# Substitutions in an antibody Fv against a pentapeptide repeat protein

The target is a pentapeptide repeat-containing protein from Anaerolineae, and the sequence here may be just one of its domains. The site is mostly loops, with one helix at its edge.

Target: MQLTREEIIATIKLAHRNGEVPNLRQADLWWINLNETNLQGIDLSQAYLRRADLSRANLQGTLLTEADLSGANLSGANLRHAELSRADLHEADLRQADLRETDLRGVNLRRAKYNDATLWPANFEPDQMDTIYDSEPGYAFS

Starting Fv: VH: QVQLQQSDAELVKPGASVKISCKASGYIFIVYEMHWVKQKPEQGLEWIGYIFALRDKTKYNEKFKGKATLTADKSSSTAYMQLNSLTSEDSAVYFCKMEDLDYWGQGTTLTVSS VL: DIVMTQSQKFMSTSLGNRVSVTCKASQNVRKFLAWFQQKPGQSPKTLIYSASTRESGVPDRFTGSGSGTDFTLTINNVQSEDLAEYFCQQTYTYPYTFGGGTKLEIK

Backbone model:
């Protein structure tokens, strides 16, 4: 069963009202449009986010451990302090993403796109991860 | 409304410790970095570090390691900075600041005198 | 550490004029540059973040420009309440560092 954008926003509002970290563990979010959405601190561990549009989303502090983000648009996203260990980011678009302070241990970055505006954690070398450098901007505007 | 309310000015003797508080309201405290800044009139502004309370994660300017300790109480949405082994060089105004937004605490003046 | 240099410590101008406050980074900081205003006895106030984005409530007469190493805060139509010190700060890499400040005086 796939959640809608509206259901996700409602889940976040309820959790915040209760003073809790919003819980969307294992959520089915394939192809969902969450561009420019504030998703700070939510638990998306093991969520299915294949080809989701998360461009320019605020994902600071988000738990994404073992999430499937394959083919996701993360261009321009704020991922500071996100927990991405063992997440699948193959073919994701990370151009202009801010990945400072992230946990990227065991991440799959094969063919993920990045550019000079992408910010990586200290001592991280993306060109050793089978990534694609692409100097053009990642996110599209309508 | 976002507010950052800092504890009152302190007058202390050299060698003591002080703990400055910054109580946050009007936003979700634990998912933003809380930064601390030192200001001396002739030396300008210096970044001390931050705490990210959701993960109890801290980052320090190397200059302040051992001098400053940053902690937070999630239940009261309050950040703390403890300054140890005070000397006259620690006399300054100290600010807390929420990351990426225009919210600064009102400042806490610390005076270290013998 | 990235050194942020504001070469003009003092600037003097008249009401209605345009002034430009400059800030130079010792390394490329892309657009991770903020501008702050501090009036005497007050906390700093964020004017500009991401080099050119005005903070909410900041008048249009304040504009930020630049990227990389050279940044400018421009104040058009200077008002009496603009009497303050102006600081830049880079937020690209730790430790975050501030410029030395520029005091604007109004004659």
């Amino acid at each position: 069963m796939q959640l809608t954008r509206e259901e996700i926003i409602a889940t976040i509002k309820l959790a915040h009202r209760n003073g809790e970290v919003p819980n969307l563990r294992q959520a089915d979010l394939w192809w969902i449009n969450l561009n420019e959405t504030n998703l700070q601190g939510i638990d998306l561990s093991q969520a299915y986010l294949r080809r989701a549009d998360l461009s320019r989303a605020n994902l600071q502090g988000t738990l994404l451990t073992e999430a499937d983000l394959s083919g996701a648009n993360l261009s321009g996203a704020n991922l500071r302090h996100a927990e991405l260990s063992r997440a699948d980011l193959h073919e994701a678009d990370l151009r202009q993403a801010d990945l400072r302070e992230t946990d990227l241990r065991g991440v799959n970055l094969r063919r993920a796109k990045y550019n000079d505006a992408t910010l990586w954690p200290a001592n991280f070398e993306p060109d050793q991860m089978d990534t694609i450098y692409d100097s053009e901007p990642g996110y599209a505007f309508s | 409304q976002v507010q950052l309310q800092q504890s009152d000015a302190e007058l202390v003797k050299p060698g003591a410790s002080v703990k400055i508080s910054c109580k946050a309201s009007g936003y979700i405290f634990i998912v933003y970095e809380m930064h601390w800044v030192k200001q001396k009139p002739e030396q300008g502004l210096e970044w001390i570090g931050y705490i990210f309370a959701l993960r109890d994660k801290t980052k320090y300017n190397e200059k302040f390691k051992g001098k400053a300790t940053l902690t937070a109480d999630k239940s009261s949405s309050t950040a703390y900075m403890q300054l140890n082994s005070l000397t006259s060089e620690d006399s300054a105004v100290y600010f807390c600041k929420m990351e990426d937004l225009d919210y600064w605490g009102q400042g806490t003046t610390l005076t270290v005198s013998s | 550490d990235i050194v942020m240099t504001q070469s003009q410590k003092f600037m003097s101008t008249s009401l209605g004029n345009r002034v430009s406050v400059t800030c130079k980074a010792s390394q490329n900081v892309r657009k991770f540059l903020a501008w702050f205003q501090q009036k005497p006895g007050q906390s700093p106030k964020t004017l500009i973040y991401s080099a050119s984005t005005r903070e909410s409530g900041v008048p249009d007469r304040f504009t930020g420009s630049g990227s990389g190493t050279d940044f400018t805060l421009t104040i058009n139509n200077v008002q009496s309440e603009d009497l303050a010190e102006y600081f830049c700060q880079q937020t690209y890499t730790y430790p975050y560092t501030f410029g030395g400040g520029t005091k604007l005086e109004i004659k």

Every structure and outcome here is a computer prediction, and nothing has been measured. Numbering runs sequentially along each chain, and binder residues are marked VH or VL.

In the starting model, VH CDR-H1 reaches target H16, Q40 and Q60, while CDR-H2 covers target G61 and H81. VL meets target R100, D116 and L119, and both chains touch target R80 and E101. Each round modifies the current lead and is compared with it.

## Round 1: VL Y94R

The predicted effect of VL Y94R is positive. In CDR-L3, the tyrosine hydrogen-bonds to target R80 and rests against target E101. Arginine gives up those contacts for a salt bridge with E101, suggesting that a complementary charge is worth more here than a ring. The variant becomes the current lead.

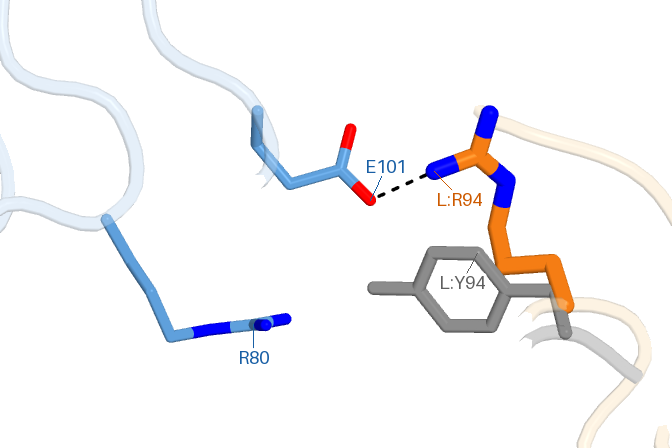
VL Y94R near target R80 and E101, with the old side chain in gray, the new one in orange and target residues in blue. Throughout, dashed lines are the polar contacts of just the one model drawn; the description keeps to bonds found in a majority of the models.

## Round 2: VH Y50N

VH Y50N has a strongly negative predicted effect. This CDR-H2 tyrosine lies against target H81 and E101 and hydrogen-bonds to the latter. With asparagine, no reliable binding pose emerges. The short amide probably cannot replace the ring's surface or the hydroxyl's reach, and VH Y50 stays.

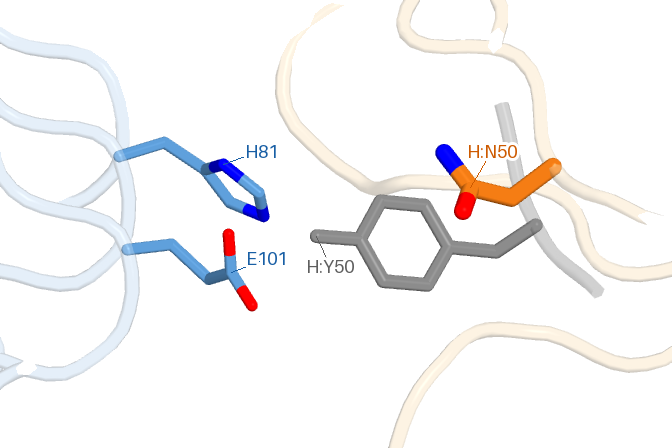
VH Y50N with target H81 and E101.

## Round 3: VH F52I

For VH F52I, the predicted effect is sharply negative. The phenylalanine, also in CDR-H2, covers target Q60, G61 and H81, whereas the isoleucine variant cannot be placed with confidence. Glycine leaves the backbone exposed, and a flat ring plausibly fits over it better than a branched chain. The lead is unchanged.

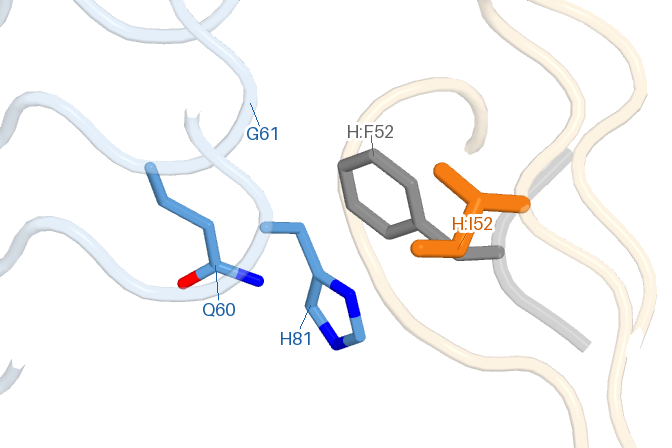
VH F52I beside target Q60, G61 and H81.

## Round 4: VH D100S

Substituting VH D100S gives a negative predicted effect. The CDR-H3 aspartate only grazes target Q60, and serine makes no lasting contact. So small a difference hardly explains the result, though the lost charge may matter. Aspartate is retained.

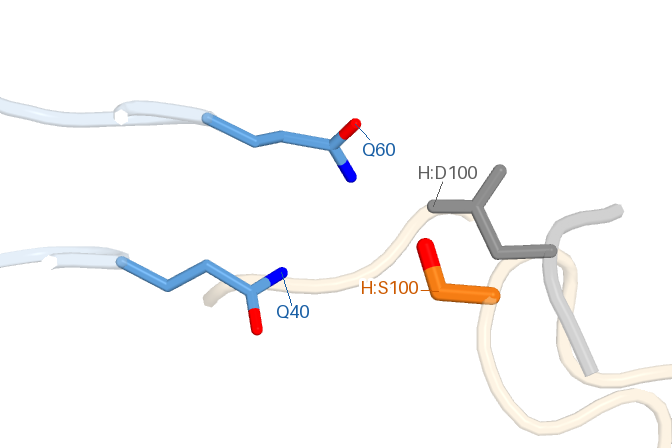
VH D100S with target Q40 and Q60.

## Round 5: VH Y50L + VH E99D

Together, VH Y50L + VH E99D have a large negative predicted effect. The complex no longer models reliably. Leucine removes the ring and hydroxyl that meet target H81 and E101, while VH E99, in CDR-H3, has no consistent target contact in the current lead. Round 2 makes the tyrosine the likelier cause, but this pair cannot separate the two. Neither is kept.

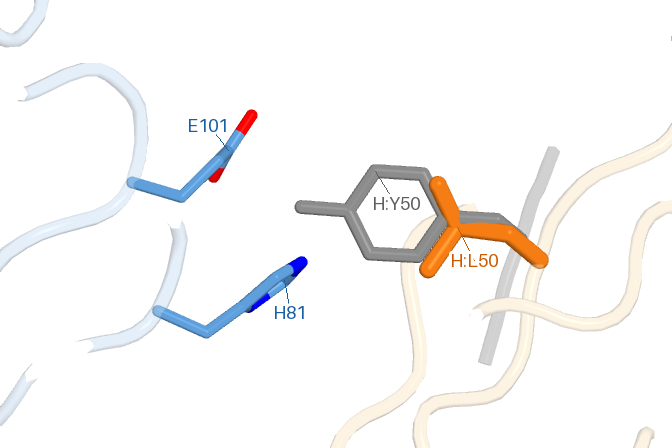
VH Y50L near target H81 and E101.

## Round 6: VH Y32H + VL F32V

With VH Y32H + VL F32V, the predicted effect is positive. In CDR-H1, histidine gives up the tyrosine's hydrogen bond and packing with target Q40 and only brushes Q40 and Q60. In CDR-L1, valine sits against target L119, as phenylalanine did.

Elsewhere, VL Y96 gains a hydrogen bond to target E101, the backbone of VL Y92 loses one to target R100, and VH E33 comes close to the like charge of E101. These mixed changes offer no clear explanation, and neither substitution can take sole credit. Both go into the current lead.

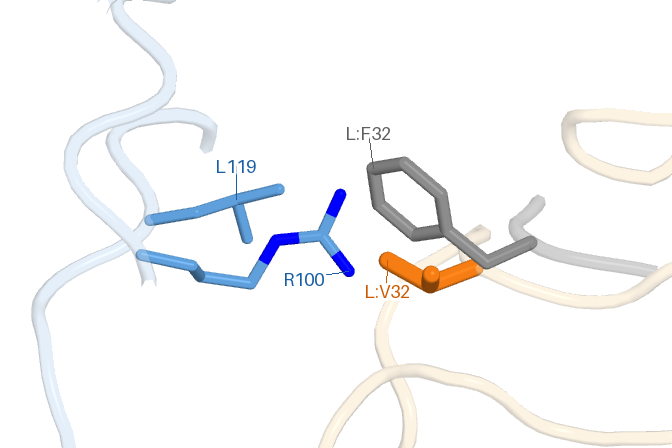
VL F32V with target R100 and L119.

## Round 7: VH F52W

The predicted effect of VH F52W is strongly negative. Tryptophan still contacts target G61 and H81, as phenylalanine does in the lead, but neighboring VH L54 loses its hold on G61. VH E33 also leaves the vicinity of target E101. The larger ring may disturb how the loop sits. Taken with isoleucine, this suggests that both size and shape matter, and phenylalanine stays.

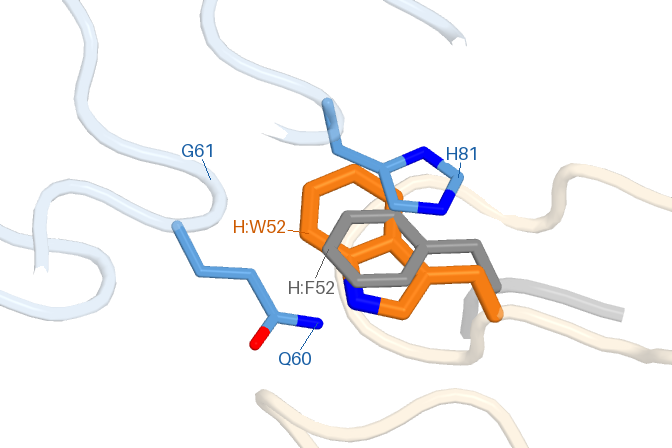
VH F52W against target Q60, G61 and H81.

## Round 8: VH H32T + VH F52L

The pair VH H32T + VH F52L is strongly negative in its predicted effect. Threonine skims target Q40 and Q60 much as histidine does. Leucine keeps target H81 but no longer covers G61.

Other contacts rearrange. VH Y27 reaches target H16, VH K57 forms a salt bridge with target E101, and VH E99 forms one with target R80. Meanwhile VH Y50 stops packing against E101, and VL R30 loses its hydrogen bond to the target D116 backbone. The result fits a preference for phenylalanine at VH 52, although threonine may contribute. Both substitutions are dropped.

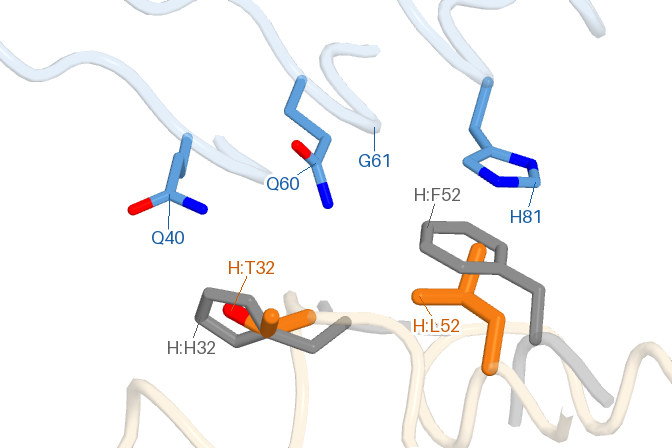
VH H32T + VH F52L with target Q40, Q60, G61 and H81.

## Round 9: VH L54R

VH L54R brings a large negative predicted effect. The CDR-H2 leucine rests on target G61, and with arginine there is no dependable pose. A long, charged side chain may be hard to accommodate in this close contact, so leucine remains.

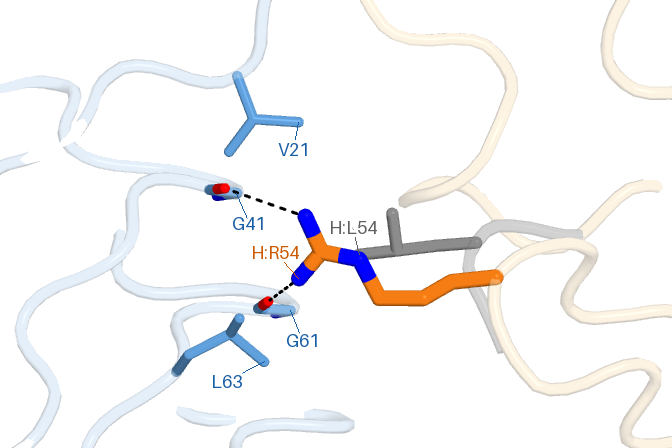
VH L54R near target V21, G41, G61 and L63.

## Round 10: VL V32A

The predicted effect is negative for VL V32A. Valine touches target L119, but alanine loses it and makes only glancing contact with target R100. The hydrogen bond from VL R30 to the target D116 backbone also disappears. A methyl group seems too small to reach the leucine, and the lead keeps valine.

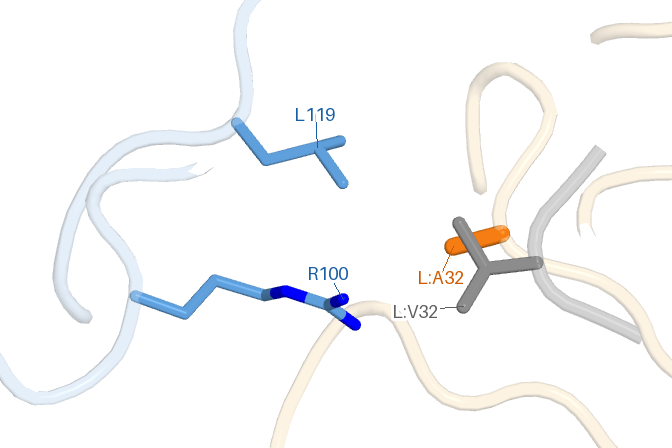
VL V32A beside target R100 and L119.

## Round 11: VH R55T

Making VH R55T produces a negative predicted effect. This CDR-H2 arginine hydrogen-bonds to the backbone of target G61 and H81, lies against target L63 and E83, and forms a salt bridge with E83. Threonine holds none of these contacts, presumably for lack of length and charge. It is not carried forward.

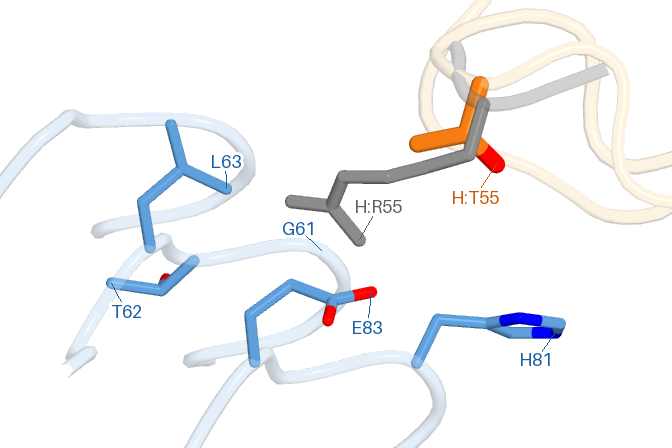
VH R55T with target G61, T62, L63, H81 and E83.

## Round 12: VH E33R + VH R55Y

For VH E33R + VH R55Y, the predicted effect is heavily negative. No trustworthy pose is found. In the lead, VH E33 of CDR-H1 forms a salt bridge with target R80 and both packs against and hydrogen-bonds to target H81. Reversing its charge could ease repulsion from target E101, but would set arginine against arginine. Tyrosine at VH 55 also removes the charge facing target E83. Either change could be responsible, and neither is adopted.

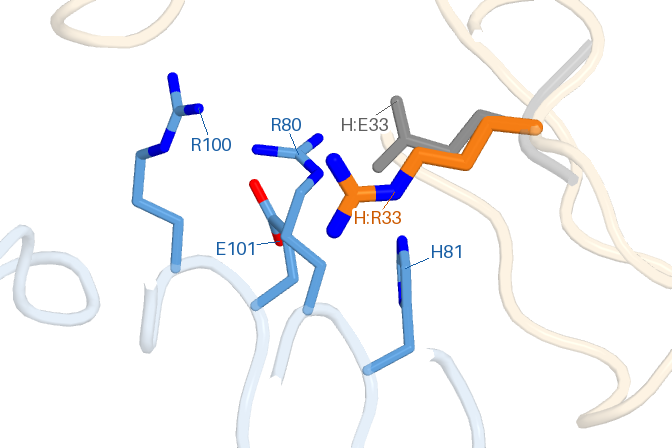
VH E33R, with the variant laid onto the earlier design's pose, near target R80, H81, R100 and E101.

## Round 13: VH V31F + VH D102G

Combining VH V31F + VH D102G has a positive predicted effect. In CDR-H1, valine packs against only target Q40. Phenylalanine extends that contact to target H16 and G41 while keeping the backbone hydrogen bond to target Q60.

Neither residue at VH 102 makes steady target contact, but nearby VH D100 gains a salt bridge with target R80. The ring's wider coverage and a more flexible CDR-H3 are both plausible contributors. The pair joins the current lead.

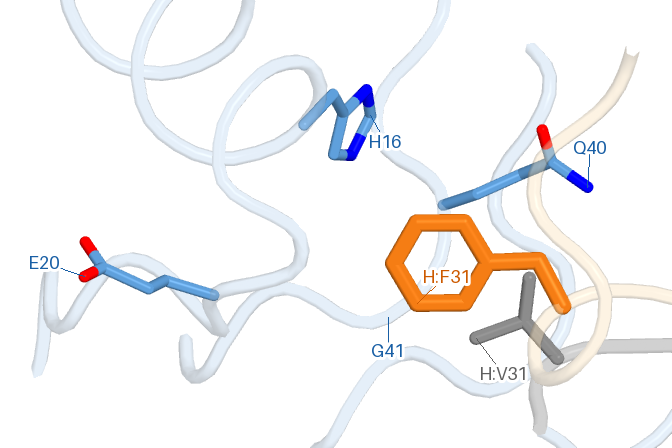
VH V31F among target H16, E20, Q40 and G41.

## Round 14: VH I30T + VL K31E

The predicted effect of VH I30T + VL K31E is essentially neutral. These CDR-H1 and CDR-L1 positions have no persistent target contact before or after, which may be why even a charge reversal is tolerated. The lead stays as it is.

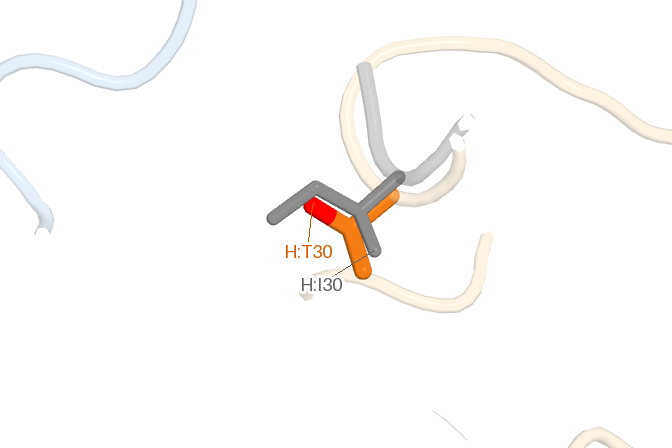
VH I30T, with no target residue close enough to be drawn.

## Round 15: VH H32S + VL V32Y

VH H32S + VL V32Y yields a strongly negative predicted effect. Serine loses the histidine's light touch on target Q40 and Q60, while tyrosine maintains contact with target L119. The VL Y92 backbone regains its hydrogen bond to target R100, but VH F31 loses its bond to Q60 and VH D100 its salt bridge with target R80. The Fv may be shifting at the expense of VH, though the cause cannot be pinned on either substitution. Both are set aside.

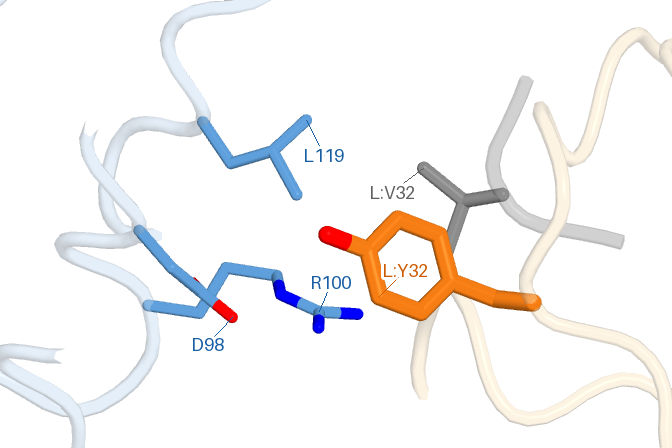
VL V32Y near target D98, R100 and L119.

## The final design

The best design is the lead from round 13, carrying VH V31F + VH Y32H + VH D102G + VL F32V + VL Y94R. Its predicted binding is far better than that of the starting Fv, and its interface is modelled with confidence.

Final Fv: VH: QVQLQQSDAELVKPGASVKISCKASGYIFIFHEMHWVKQKPEQGLEWIGYIFALRDKTKYNEKFKGKATLTADKSSSTAYMQLNSLTSEDSAVYFCKMEDLGYWGQGTTLTVSS VL: DIVMTQSQKFMSTSLGNRVSVTCKASQNVRKVLAWFQQKPGQSPKTLIYSASTRESGVPDRFTGSGSGTDFTLTINNVQSEDLAEYFCQQTYTRPYTFGGGTKLEIK

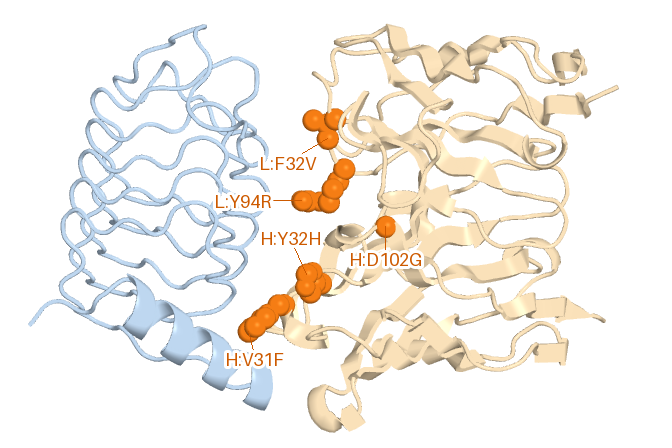
The whole final complex, with the target in pale blue, the binder in pale orange and side chains that differ from the start as orange spheres.

## What this target wants

The predictions favor a close fit over target G61, H81 and E101, supplied by tyrosine at VH 50, phenylalanine at VH 52 and leucine at VH 54. Beside them, the long arginine at VH 55 reaches the G61 backbone and target L63, although its salt bridge with E83 is absent from the final model.

They also favor matched charges: arginine at VL 94 for target E101, and acidic VH E33 and VH D100 for target R80. At the edges, the preferred design has a ring at VH 31 spanning target H16, Q40 and G41, and a medium-sized hydrophobic residue at VL 32 against target L119. Those last two choices each arrived with a partner substitution, so their individual benefit is less certain.

The changes to avoid, by these predictions, are removing the VH 50 ring, reshaping or enlarging VH 52, putting arginine at VH 54, shortening VH 55, removing the VH 100 charge and trimming VL 32 to alanine. Reversing the VH 33 charge and placing serine or threonine at VH 32 also look risky, though these appear only in pairs.